The target is an anti-anti-sigma regulatory factor from Streptomyces.

Target sequence: MGRRPDIAMSSGRRGSHFGVDATKPVVVRIAGRVSPADVPCLCQELAARLVHSDAAEVICDVGELTHPGLAAVNALARLELTARRRGCRIRLRDARPELRSLLDLVGFGEVVL

Starting antibody Fv, with heavy (HC) and light (LC) chains each numbered sequentially: VH: QVQLQESGPGLVKPSETLSLTCTVSGFSDRETLDHWVRQAPGKGLEWLGVIAPNGRKRYNTPFTSRLTISVDTSKNQFSLKLSSVTAADTAVYYCARENLDWEYHWGQGTLVTVSS VL: EIVLTQSPDFQSVTPKEKVTITCRASQSVSDNLHWYQQKPDQSPKLLIKHTSELQSGIPSRFSGSGSGTDFTLTINSLEAEDAATYYCQQDFLFPYTFGQGTKLEIK

Folding the sequences together gives this model.
């Protein structure tokens, strides 16, 4: 049963002083170590959130990912595919230097905020 | 099972280019990172660099001016070229493939001797 | 560059005894620390990944522990076939690095 990523999903909205925005980003938090076995669940949860959202972007908070590696990058790439199928794209918030280095290596660095 | 095999000349003259190819056989994930590692006789393991399937790469700092790693996905191969070799480059050279489960599949290694 | 320093460099050990090998990283590598066994004229063989995850086919007398900067490989009840050189390796940050190695011999 090794360590599982802490998965928290939330609907993010722009700051309250800007009012309600129908295209506000969906915000998801991805933490811990992500394994290939986690990917279907992550993608299903994202897809479910996007069915009920008009958002153009998904903000992924990744500052709590603890294991940079090919598996984490692959999970993020699969989330991007899931988002694009629904007219969205992902953006990564708080990517640590070690994760950013891997994202750049595989050509996925453009999604980093 | 994934298997890796290094191939190339076992003897290279000083100042010339060391060239090796790693051929990957068996089932393998498409999302991989491919590494070269070497070990001089009686010494420890030294990471040389890595290449992703899209051709992007990273080299260990001492080798940035002399090392070229390349990939040919159609042949399931990746290659190493190390220019301007000296006797210090004599080593067993290993290729390795990193998969999504942080598993590394190693080749058997090939000795390359740099000598006149 | 993250330097991994192993201790000891060499140890001669009686069969059935417990062996402990340490690896200290110059900065945190989280648990991205792996242990390899290498016998003469063979490629390195992965024993433990991510500090403590024993690989398939590796005898249960091998175990790993630690986190951050301090890691330990333990061999409970050493067997003759465990005579080899052991390396720690980090894949937390490029360049990936290895410890200098610990050679175990059987008395």
């Amino acid at each position: 049963m090794g360590r599982r990523p802490d998965i928290a999903m939330s609907s993010g909205r722009r700051g309250s002083h800007f009012g309600v925005d129908a295209t506000k980003p969906v915000v998801v938090r991805i933490a811990g170590r992500v394994s290939p076995a986690d990917v279907p669940c992550l993608c299903q949860e994202l897809a479910a959130r996007l069915v009920h959202s008009d958002a153009a972007e998904v903000i992924c908070d990744v500052g709590e990912l603890t294991h940079p590696g090919l598996a984490a990058v692959n999970a993020l790439a699969r989330l991007e595919l899931t988002a694009r199928r629904r007219g969205c794209r992902i953006r990564l918030r708080d990517a640590r230097p070690e994760l950013r280095s891997l994202l750049d290596l595989v050509g996925f660095g453009e999604v980093v905020l | 099972q994934v298997q890796l095999q290094e191939s190339g000349p076992g003897l290279v003259k000083p100042s010339e280019t060391l060239s090796l190819t790693c051929t990957v056989s068996g089932f393998s994930d498409r999302e991989t990172l491919d590494h070269w590692v070497r070990q001089a006789p009686g010494k420890g393991l030294e990471w040389l660099g890595v290449i992703a399937p899209n051709g992007r790469k990273r080299y260990n700092t001492p080798f940035t001016s002399r090392l070229t790693i390349s990939v040919d996905t159609s042949k399931n191969q990746f290659s190493l070229k190390l220019s301007s070799v000296t006797a210090a480059d004599t080593a067993v050279y290993y290729c390795a493939r990193e998969n999504l489960d942080w598993e590394y599949h190693w080749g058997q290694g090939t000795l390359v001797t740099v000598s006149s | 560059e993250i330097v991994l320093t192993q201790s000891p460099d060499f140890q001669s050990v009686t069969p059935k005894e417990k062996v402990t090998i340490t690896c200290r990283a110059s900065q945190s590598v989280s648990d991205n620390l792996h242990w390899y066994q290498q016998k003469p004229d063979q490629s390195p063989k992965l024993l433990i990944k991510h500090t403590s995850e024993l690989q398939s086919g590796i005898p249960s007398r091998f175990s790993g522990s630690g986190s951050g900067t301090d890691f330990t490989l333990t061999i409970n009840s050493l067997e003759a076939e465990d005579a080899a050189t052991y390396y720690c390796q980090q894949d937390f940050l490029f360049p990936y690095t290895f410890g200098q190695g610990t050679k175990l011999e059987i008395k």

All structures here are modeled, so every effect on binding is a prediction rather than a measurement.

## Step 1: HC 101

HC Asp101 to Thr, in CDR-H3, is predicted to be tolerated. Either side chain only grazes target Pro36, suggesting that the charge contributes little. LC Asn32 loses its hydrogen bond to the backbone of target Pro68 at no apparent cost. The starting design remains the baseline, the best design so far.

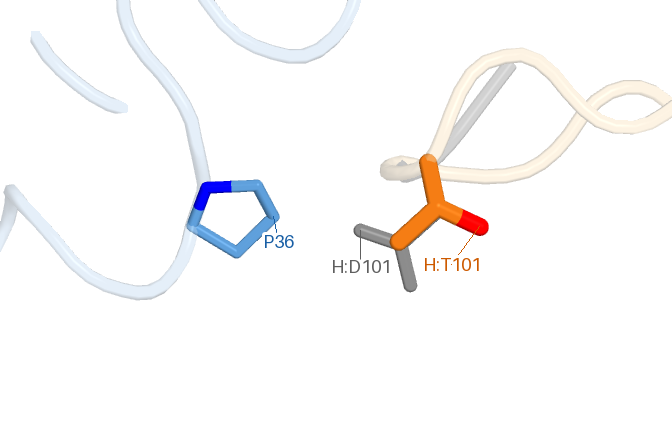
HC Asp101 to Thr near target Pro36, with the old side chain gray, the new one orange and target residues blue. Each close-up shows one of several predicted models, with close polar atoms joined by dashes; the text counts only contacts that most of the models share.

## Step 2: HC 54

HC Asn54 to Thr, in CDR-H2, matches the baseline in silico and is not kept. Asparagine hydrogen-bonds to the backbone of target Val106, whereas threonine merely brushes Leu105 and Val106. That bond appears dispensable, although new packing of LC His50 against target His67 may compensate.

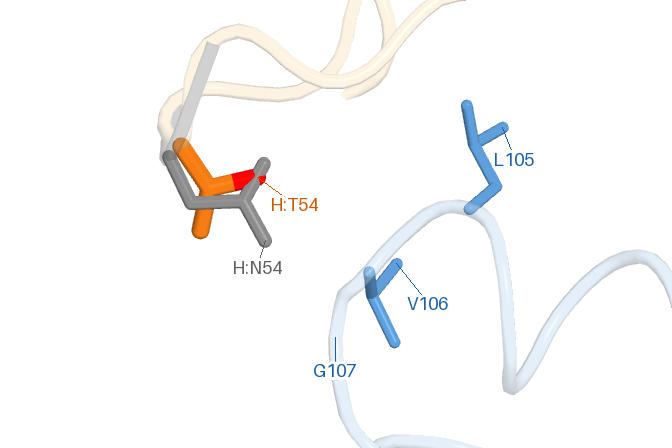
HC Asn54 to Thr beside target Leu105, Val106 and Gly107.

## Step 3: HC 52, 54 and 99

Combining HC Ala52 to Ile, Asn54 to Thr and Asn99 to Asp is predicted to be severely damaging. No reliable pose emerges, and the baseline stands. Ala52 lies close to target Leu105 and Val106, so a branched isoleucine may crowd that helix, but its effect is not isolated.

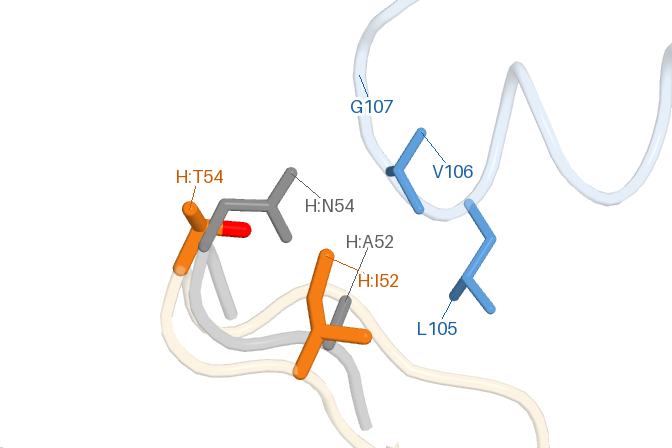
HC Asn54 to Thr and Ala52 to Ile near target Leu105, Val106 and Gly107.

## Step 4: HC 33

HC Leu33 to Trp, in CDR-H1, greatly underperforms in silico and is dropped. Leucine rests against target Leu70 and Leu105, bridging two hydrophobic parts of the site. The variant cannot be placed with confidence, plausibly because an indole is too large for that space.

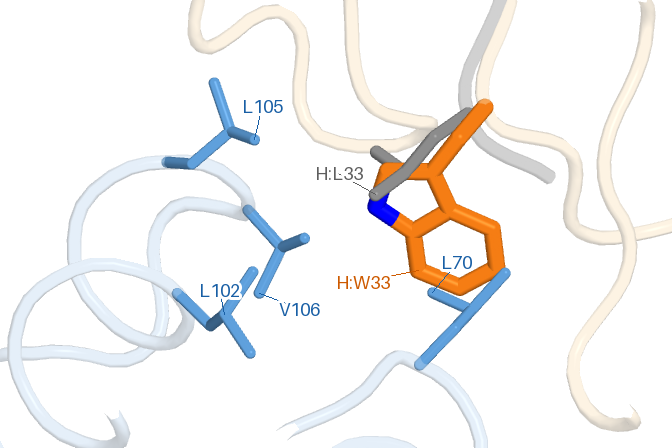
HC Leu33 to Trp, overlaid on the earlier pose, among target Leu70, Leu102, Leu105 and Val106.

## Step 5: HC 57 and 99, LC 92

Together, HC Lys57 to Thr, HC Asn99 to Asp and LC Phe92 to Leu outperform the baseline in silico. In CDR-L3, the smaller leucine preserves phenylalanine's packing against target Pro68 and Glu98. HC residues 57 and 99 still only skim target Leu105 and Leu70, respectively.

Elsewhere, HC Asn54 gains a hydrogen bond to the backbone of target Leu105, while LC Ser30 and Asn32 lose theirs to Thr66 and Pro68. These mixed shifts single out no mutation as the cause. All three enter the baseline.

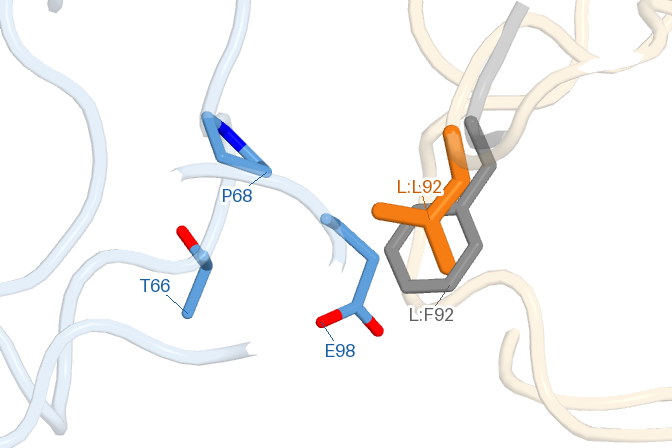
LC Phe92 to Leu beside target Thr66, Pro68 and Glu98.

## Step 6: LC 32, 53 and 92

LC Asn32 to Tyr, Glu53 to Phe and Leu92 to Asn are predicted to be highly damaging as a set, and are discarded. In the baseline, these positions supply a hydrogen bond to the backbone of target Thr66, a salt bridge to Arg33, and packing against Pro68 and Glu98. Disturbing them all may undermine the LC side of the interface, though there is no dependable pose to inspect.

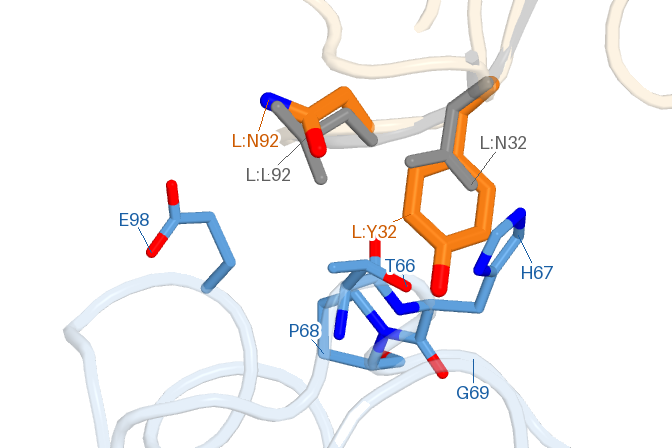
LC Asn32 to Tyr and Leu92 to Asn, overlaid on the earlier pose, near target Thr66, His67, Pro68 and Glu98.

## Step 7: LC 32, 49 and 53

With LC Asn32 to Tyr, Lys49 to Asp and Glu53 to Tyr, the design underperforms in silico. Some changes look attractive: framework Asp49 turns a repulsion with target Arg33 into a salt bridge, and Tyr32 trades the Thr66 backbone bond for contacts with target His67 and Glu98.

However, Tyr53 offers packing where glutamate had a salt bridge to Arg33, and LC His50 loses its hold on that arginine. The losses may outweigh the gains. The baseline is unchanged.

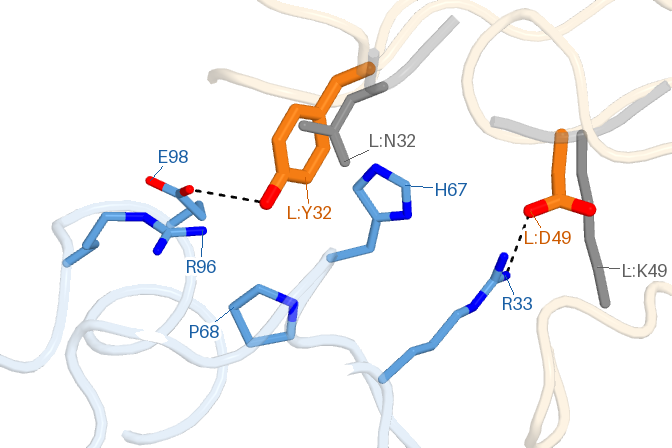
LC Asn32 to Tyr and Lys49 to Asp near target Arg33, His67 and Glu98, with the old binder overlaid on the new pose.

## Step 8: HC 100

HC Leu100 to Ser, in CDR-H3, is predicted to be damaging and is not adopted. Leucine spans target Pro36, Leu70 and Asn74. Serine retains the Leu70 contact and hydrogen-bonds to Asn74, but that bond apparently cannot replace the packing of a longer side chain.

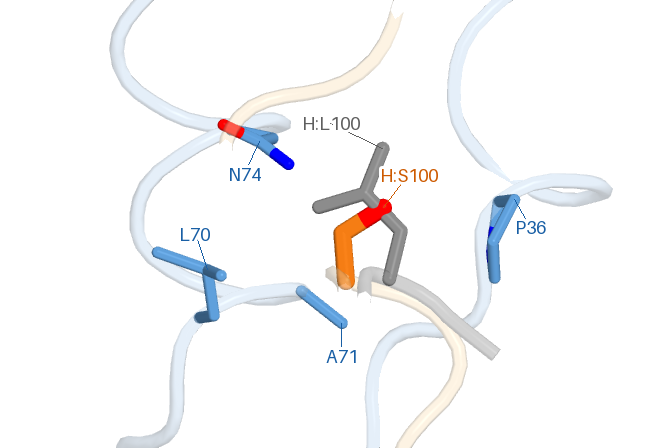
HC Leu100 to Ser among target Pro36, Leu70, Ala71 and Asn74.

## Step 9: HC 102

For HC Trp102 to Leu, the prediction is neutral. Tryptophan lies against target Arg33 and Ala71, while leucine makes no lasting contact. Despite its size, the ring seems to add little in this setting. The baseline keeps tryptophan.

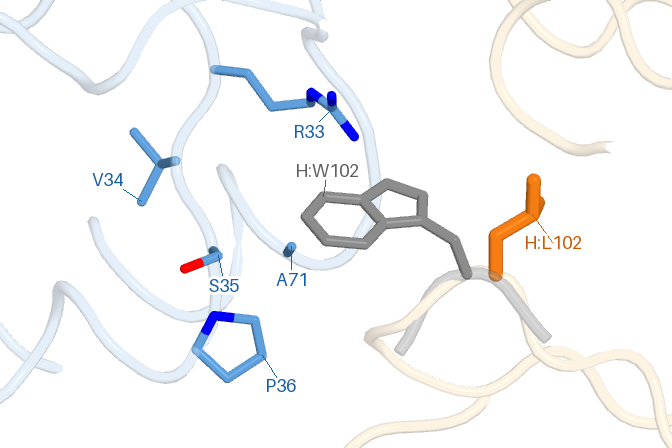
HC Trp102 to Leu near target Arg33, Pro36 and Ala71.

## Step 10: LC 32

LC Asn32 to Asp, in CDR-L1, underperforms in silico, so asparagine stays. Its hydrogen bond to the backbone of target Thr66 gives way to a faint contact with His67. LC Leu92 also leaves target Pro68, although LC Asp31 gains a salt bridge to Arg33. Aspartate has a similar shape but lacks the amide's hydrogen-bond donor, which may explain the decline.

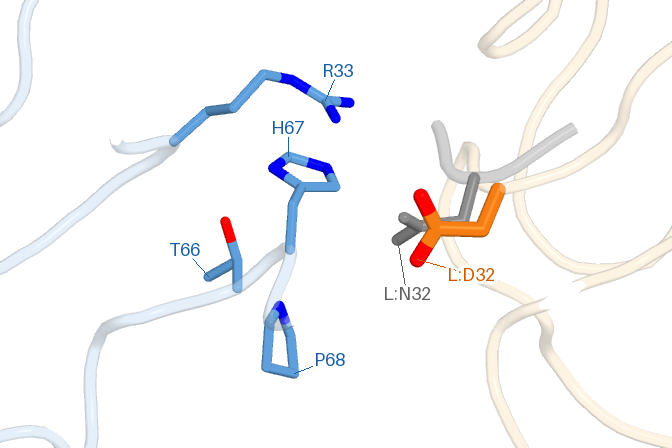
LC Asn32 to Asp beside target Arg33, Thr66, His67 and Pro68.

## Step 11: HC 56

HC Arg56 to Leu, in CDR-H2, is predicted to be damaging and is set aside. Both residues contact target Leu105, but only arginine forms a salt bridge and a backbone hydrogen bond with Asp104. Losing these polar links is the likely cost in this background.

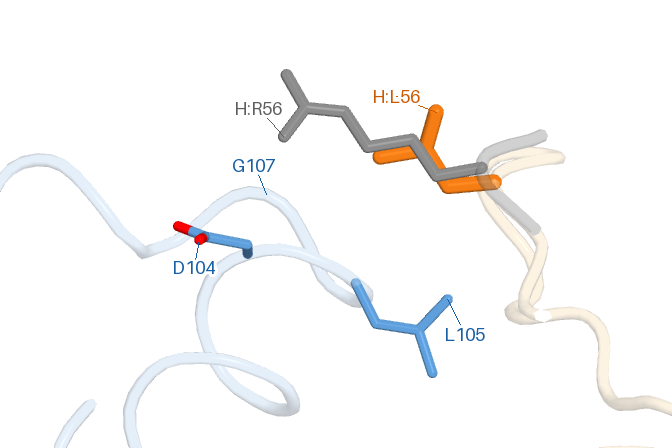
HC Arg56 to Leu beside target Asp104, Leu105 and Gly107.

## Step 12: HC 102 and 104, LC 92

A variant carrying HC Trp102 to Leu, HC Tyr104 to Leu and LC Leu92 to Phe underperforms by a wide margin in silico and is dropped. HC residue 102 gives up target Arg33 and Ala71, a loss tolerated earlier, and LC residue 92 keeps its partners. HC residue 104 has no stable target contact in either form. The contacts leave the result unexplained, though the tyrosine might support CDR-H3 from within.

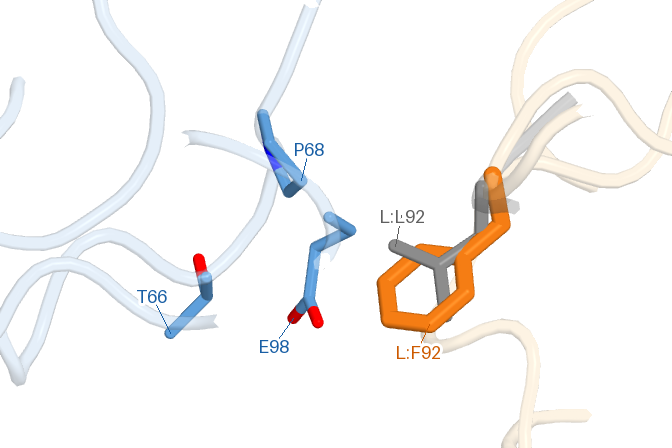
LC Leu92 to Phe near target Thr66, Pro68 and Glu98.

## Step 13: HC 31

HC Glu31 to Leu, in CDR-H1, is predicted to be advantageous and joins the baseline. Both side chains sit against target Leu70, so the gain probably reflects better-matched chemistry. Leucine covers a hydrophobic neighbor without the cost of stripping water from a carboxylate.

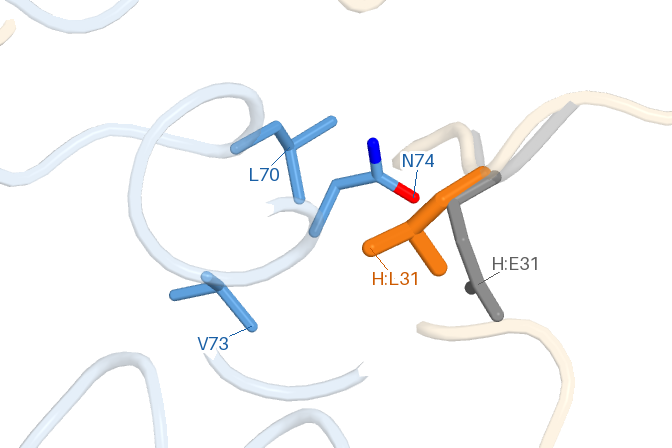
HC Glu31 to Leu near target Leu70, Val73 and Asn74.

## Step 14: HC 34, 100 and 101

HC Asp34 to Tyr, Leu100 to Glu and Asp101 to Glu are predicted to be tolerated together. Glu100 keeps leucine's partners, adds target Ala71 and hydrogen-bonds to Asn74, suggesting that a polar residue can serve if it is long enough. Glu101 settles against target Pro36, while position 34 stays out of contact. With no net gain, the baseline holds.

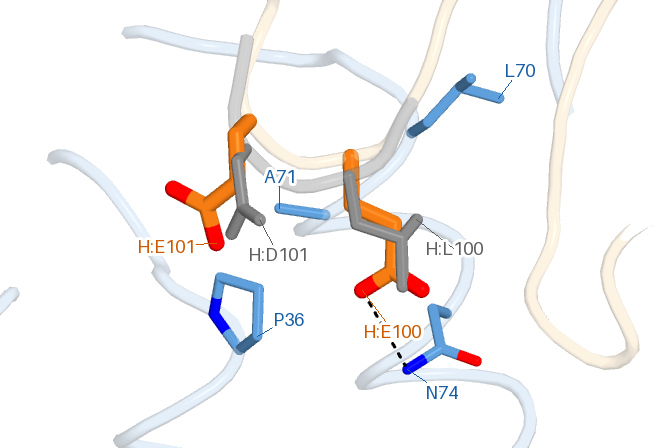
HC Leu100 to Glu and Asp101 to Glu among target Pro36, Leu70, Ala71 and Asn74.

## Step 15: HC 54, 101 and 102

The combination of HC Asn54 to Val, Asp101 to Val and Trp102 to Asp comes out level in silico and is not carried forward. Val54 exchanges backbone hydrogen bonds for packing against target Val106, and Val101 meets Pro36. Asp102 leaves tryptophan's partners for target Gly69 and a bond to the Leu70 backbone. Losses elsewhere, including LC Phe94 against target Leu102, may offset these gains.

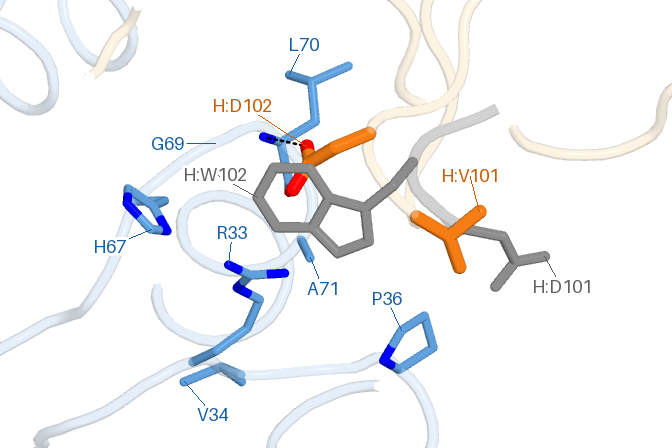
HC Trp102 to Asp and Asp101 to Val near target Arg33, Pro36, Gly69 and Leu70.

## Step 16: HC 56 and 99, LC 92

HC Arg56 to Leu, HC Asp99 to Gln and LC Leu92 to Phe are jointly predicted to be tolerated, leaving the baseline in place. Leu56 again forfeits the links to target Asp104, Gln99 hardly reaches Leu70, and Phe92 retains only Glu98. The contacts do not show why a mutation that hurts alone is absorbed here, but the need for Arg56 seems to depend on context.

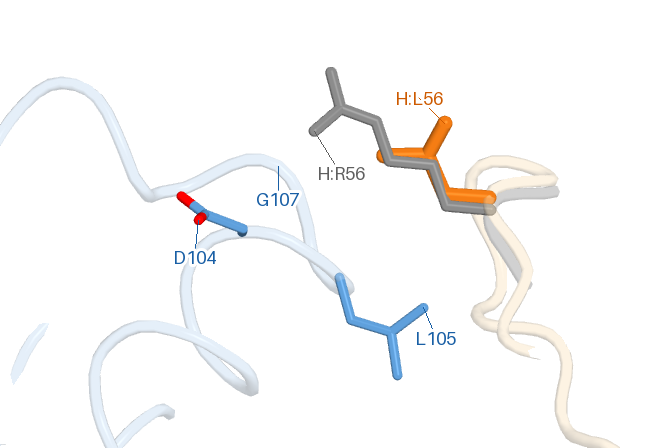
HC Arg56 to Leu near target Asp104, Leu105 and Gly107.

## Step 17: HC 32, 58 and 100

HC Thr32 to Ser, Arg58 to Glu and Leu100 to Asp underperform as a group in silico and are not kept. Position 58 loses its salt bridge to target Asp104 and most of its contact with Leu105. The short Asp100 packs against only target Leu70, while position 32 stays peripheral. Charge reversal, reduced packing or both could be responsible.

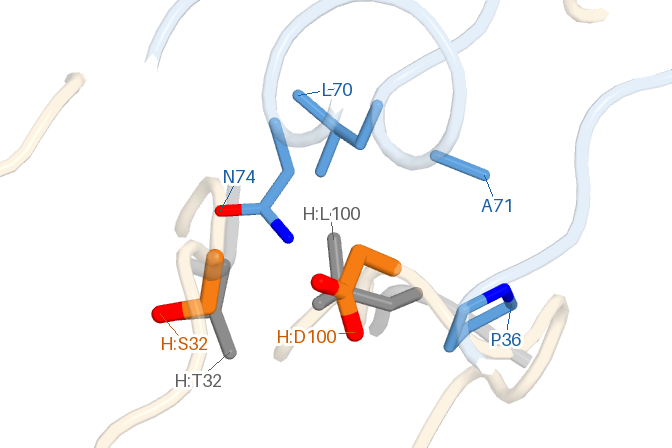
HC Leu100 to Asp and Thr32 to Ser near target Pro36, Leu70, Ala71 and Asn74.

## The resulting design

The best design comes from step 13 and far outperforms the start in silico. It carries HC Glu31 to Leu, HC Lys57 to Thr, HC Asn99 to Asp and LC Phe92 to Leu.

Final sequence: VH: QVQLQESGPGLVKPSETLSLTCTVSGFSDRLTLDHWVRQAPGKGLEWLGVIAPNGRTRYNTPFTSRLTISVDTSKNQFSLKLSSVTAADTAVYYCAREDLDWEYHWGQGTLVTVSS VL: EIVLTQSPDFQSVTPKEKVTITCRASQSVSDNLHWYQQKPDQSPKLLIKHTSELQSGIPSRFSGSGSGTDFTLTINSLEAEDAATYYCQQDLLFPYTFGQGTKLEIK

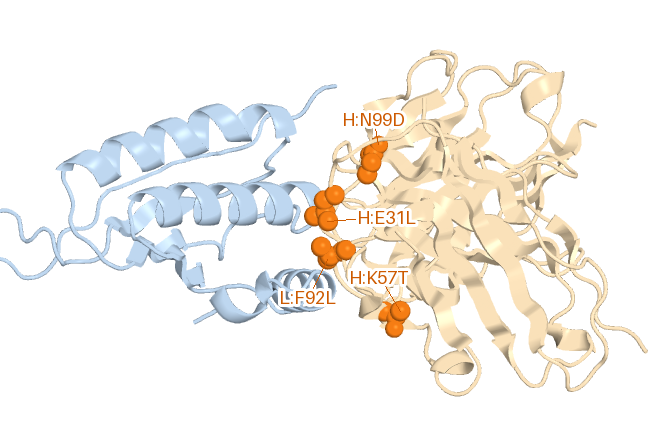
The final complex, with the target pale blue, the binder pale orange and the mutated side chains as orange spheres.

The predictions favor hydrophobic cover over target Leu70, Leu102, Leu105 and Val106, supplied by HC Leu31, Leu33 and Ala52 and by LC Phe94. Leucine at HC 31 is the only gain traced to a single mutation. HC 100 does best with enough reach to span target Pro36, Leu70 and Asn74, as leucine does and, in one combination, glutamate.

Around this patch, the models favor complementary polar groups: HC Arg56 and Arg58 facing target Asp104, LC His50 and Glu53 facing target Arg33, and a neutral amide at LC 32. LC Leu92 provides nonpolar packing beside target Pro68. HC 54, 101 and 102 each accept a substitution without predicted gain or loss.

The predictions argue against tryptophan at HC 33, short polar residues at HC 100, aspartate at LC 32 and leucine at HC 56 on its own. Added bulk at HC 52, an acid at HC 58, aromatics at LC 32 and 53, and loss of HC Tyr104 also warrant caution, though that evidence comes only from combined mutations.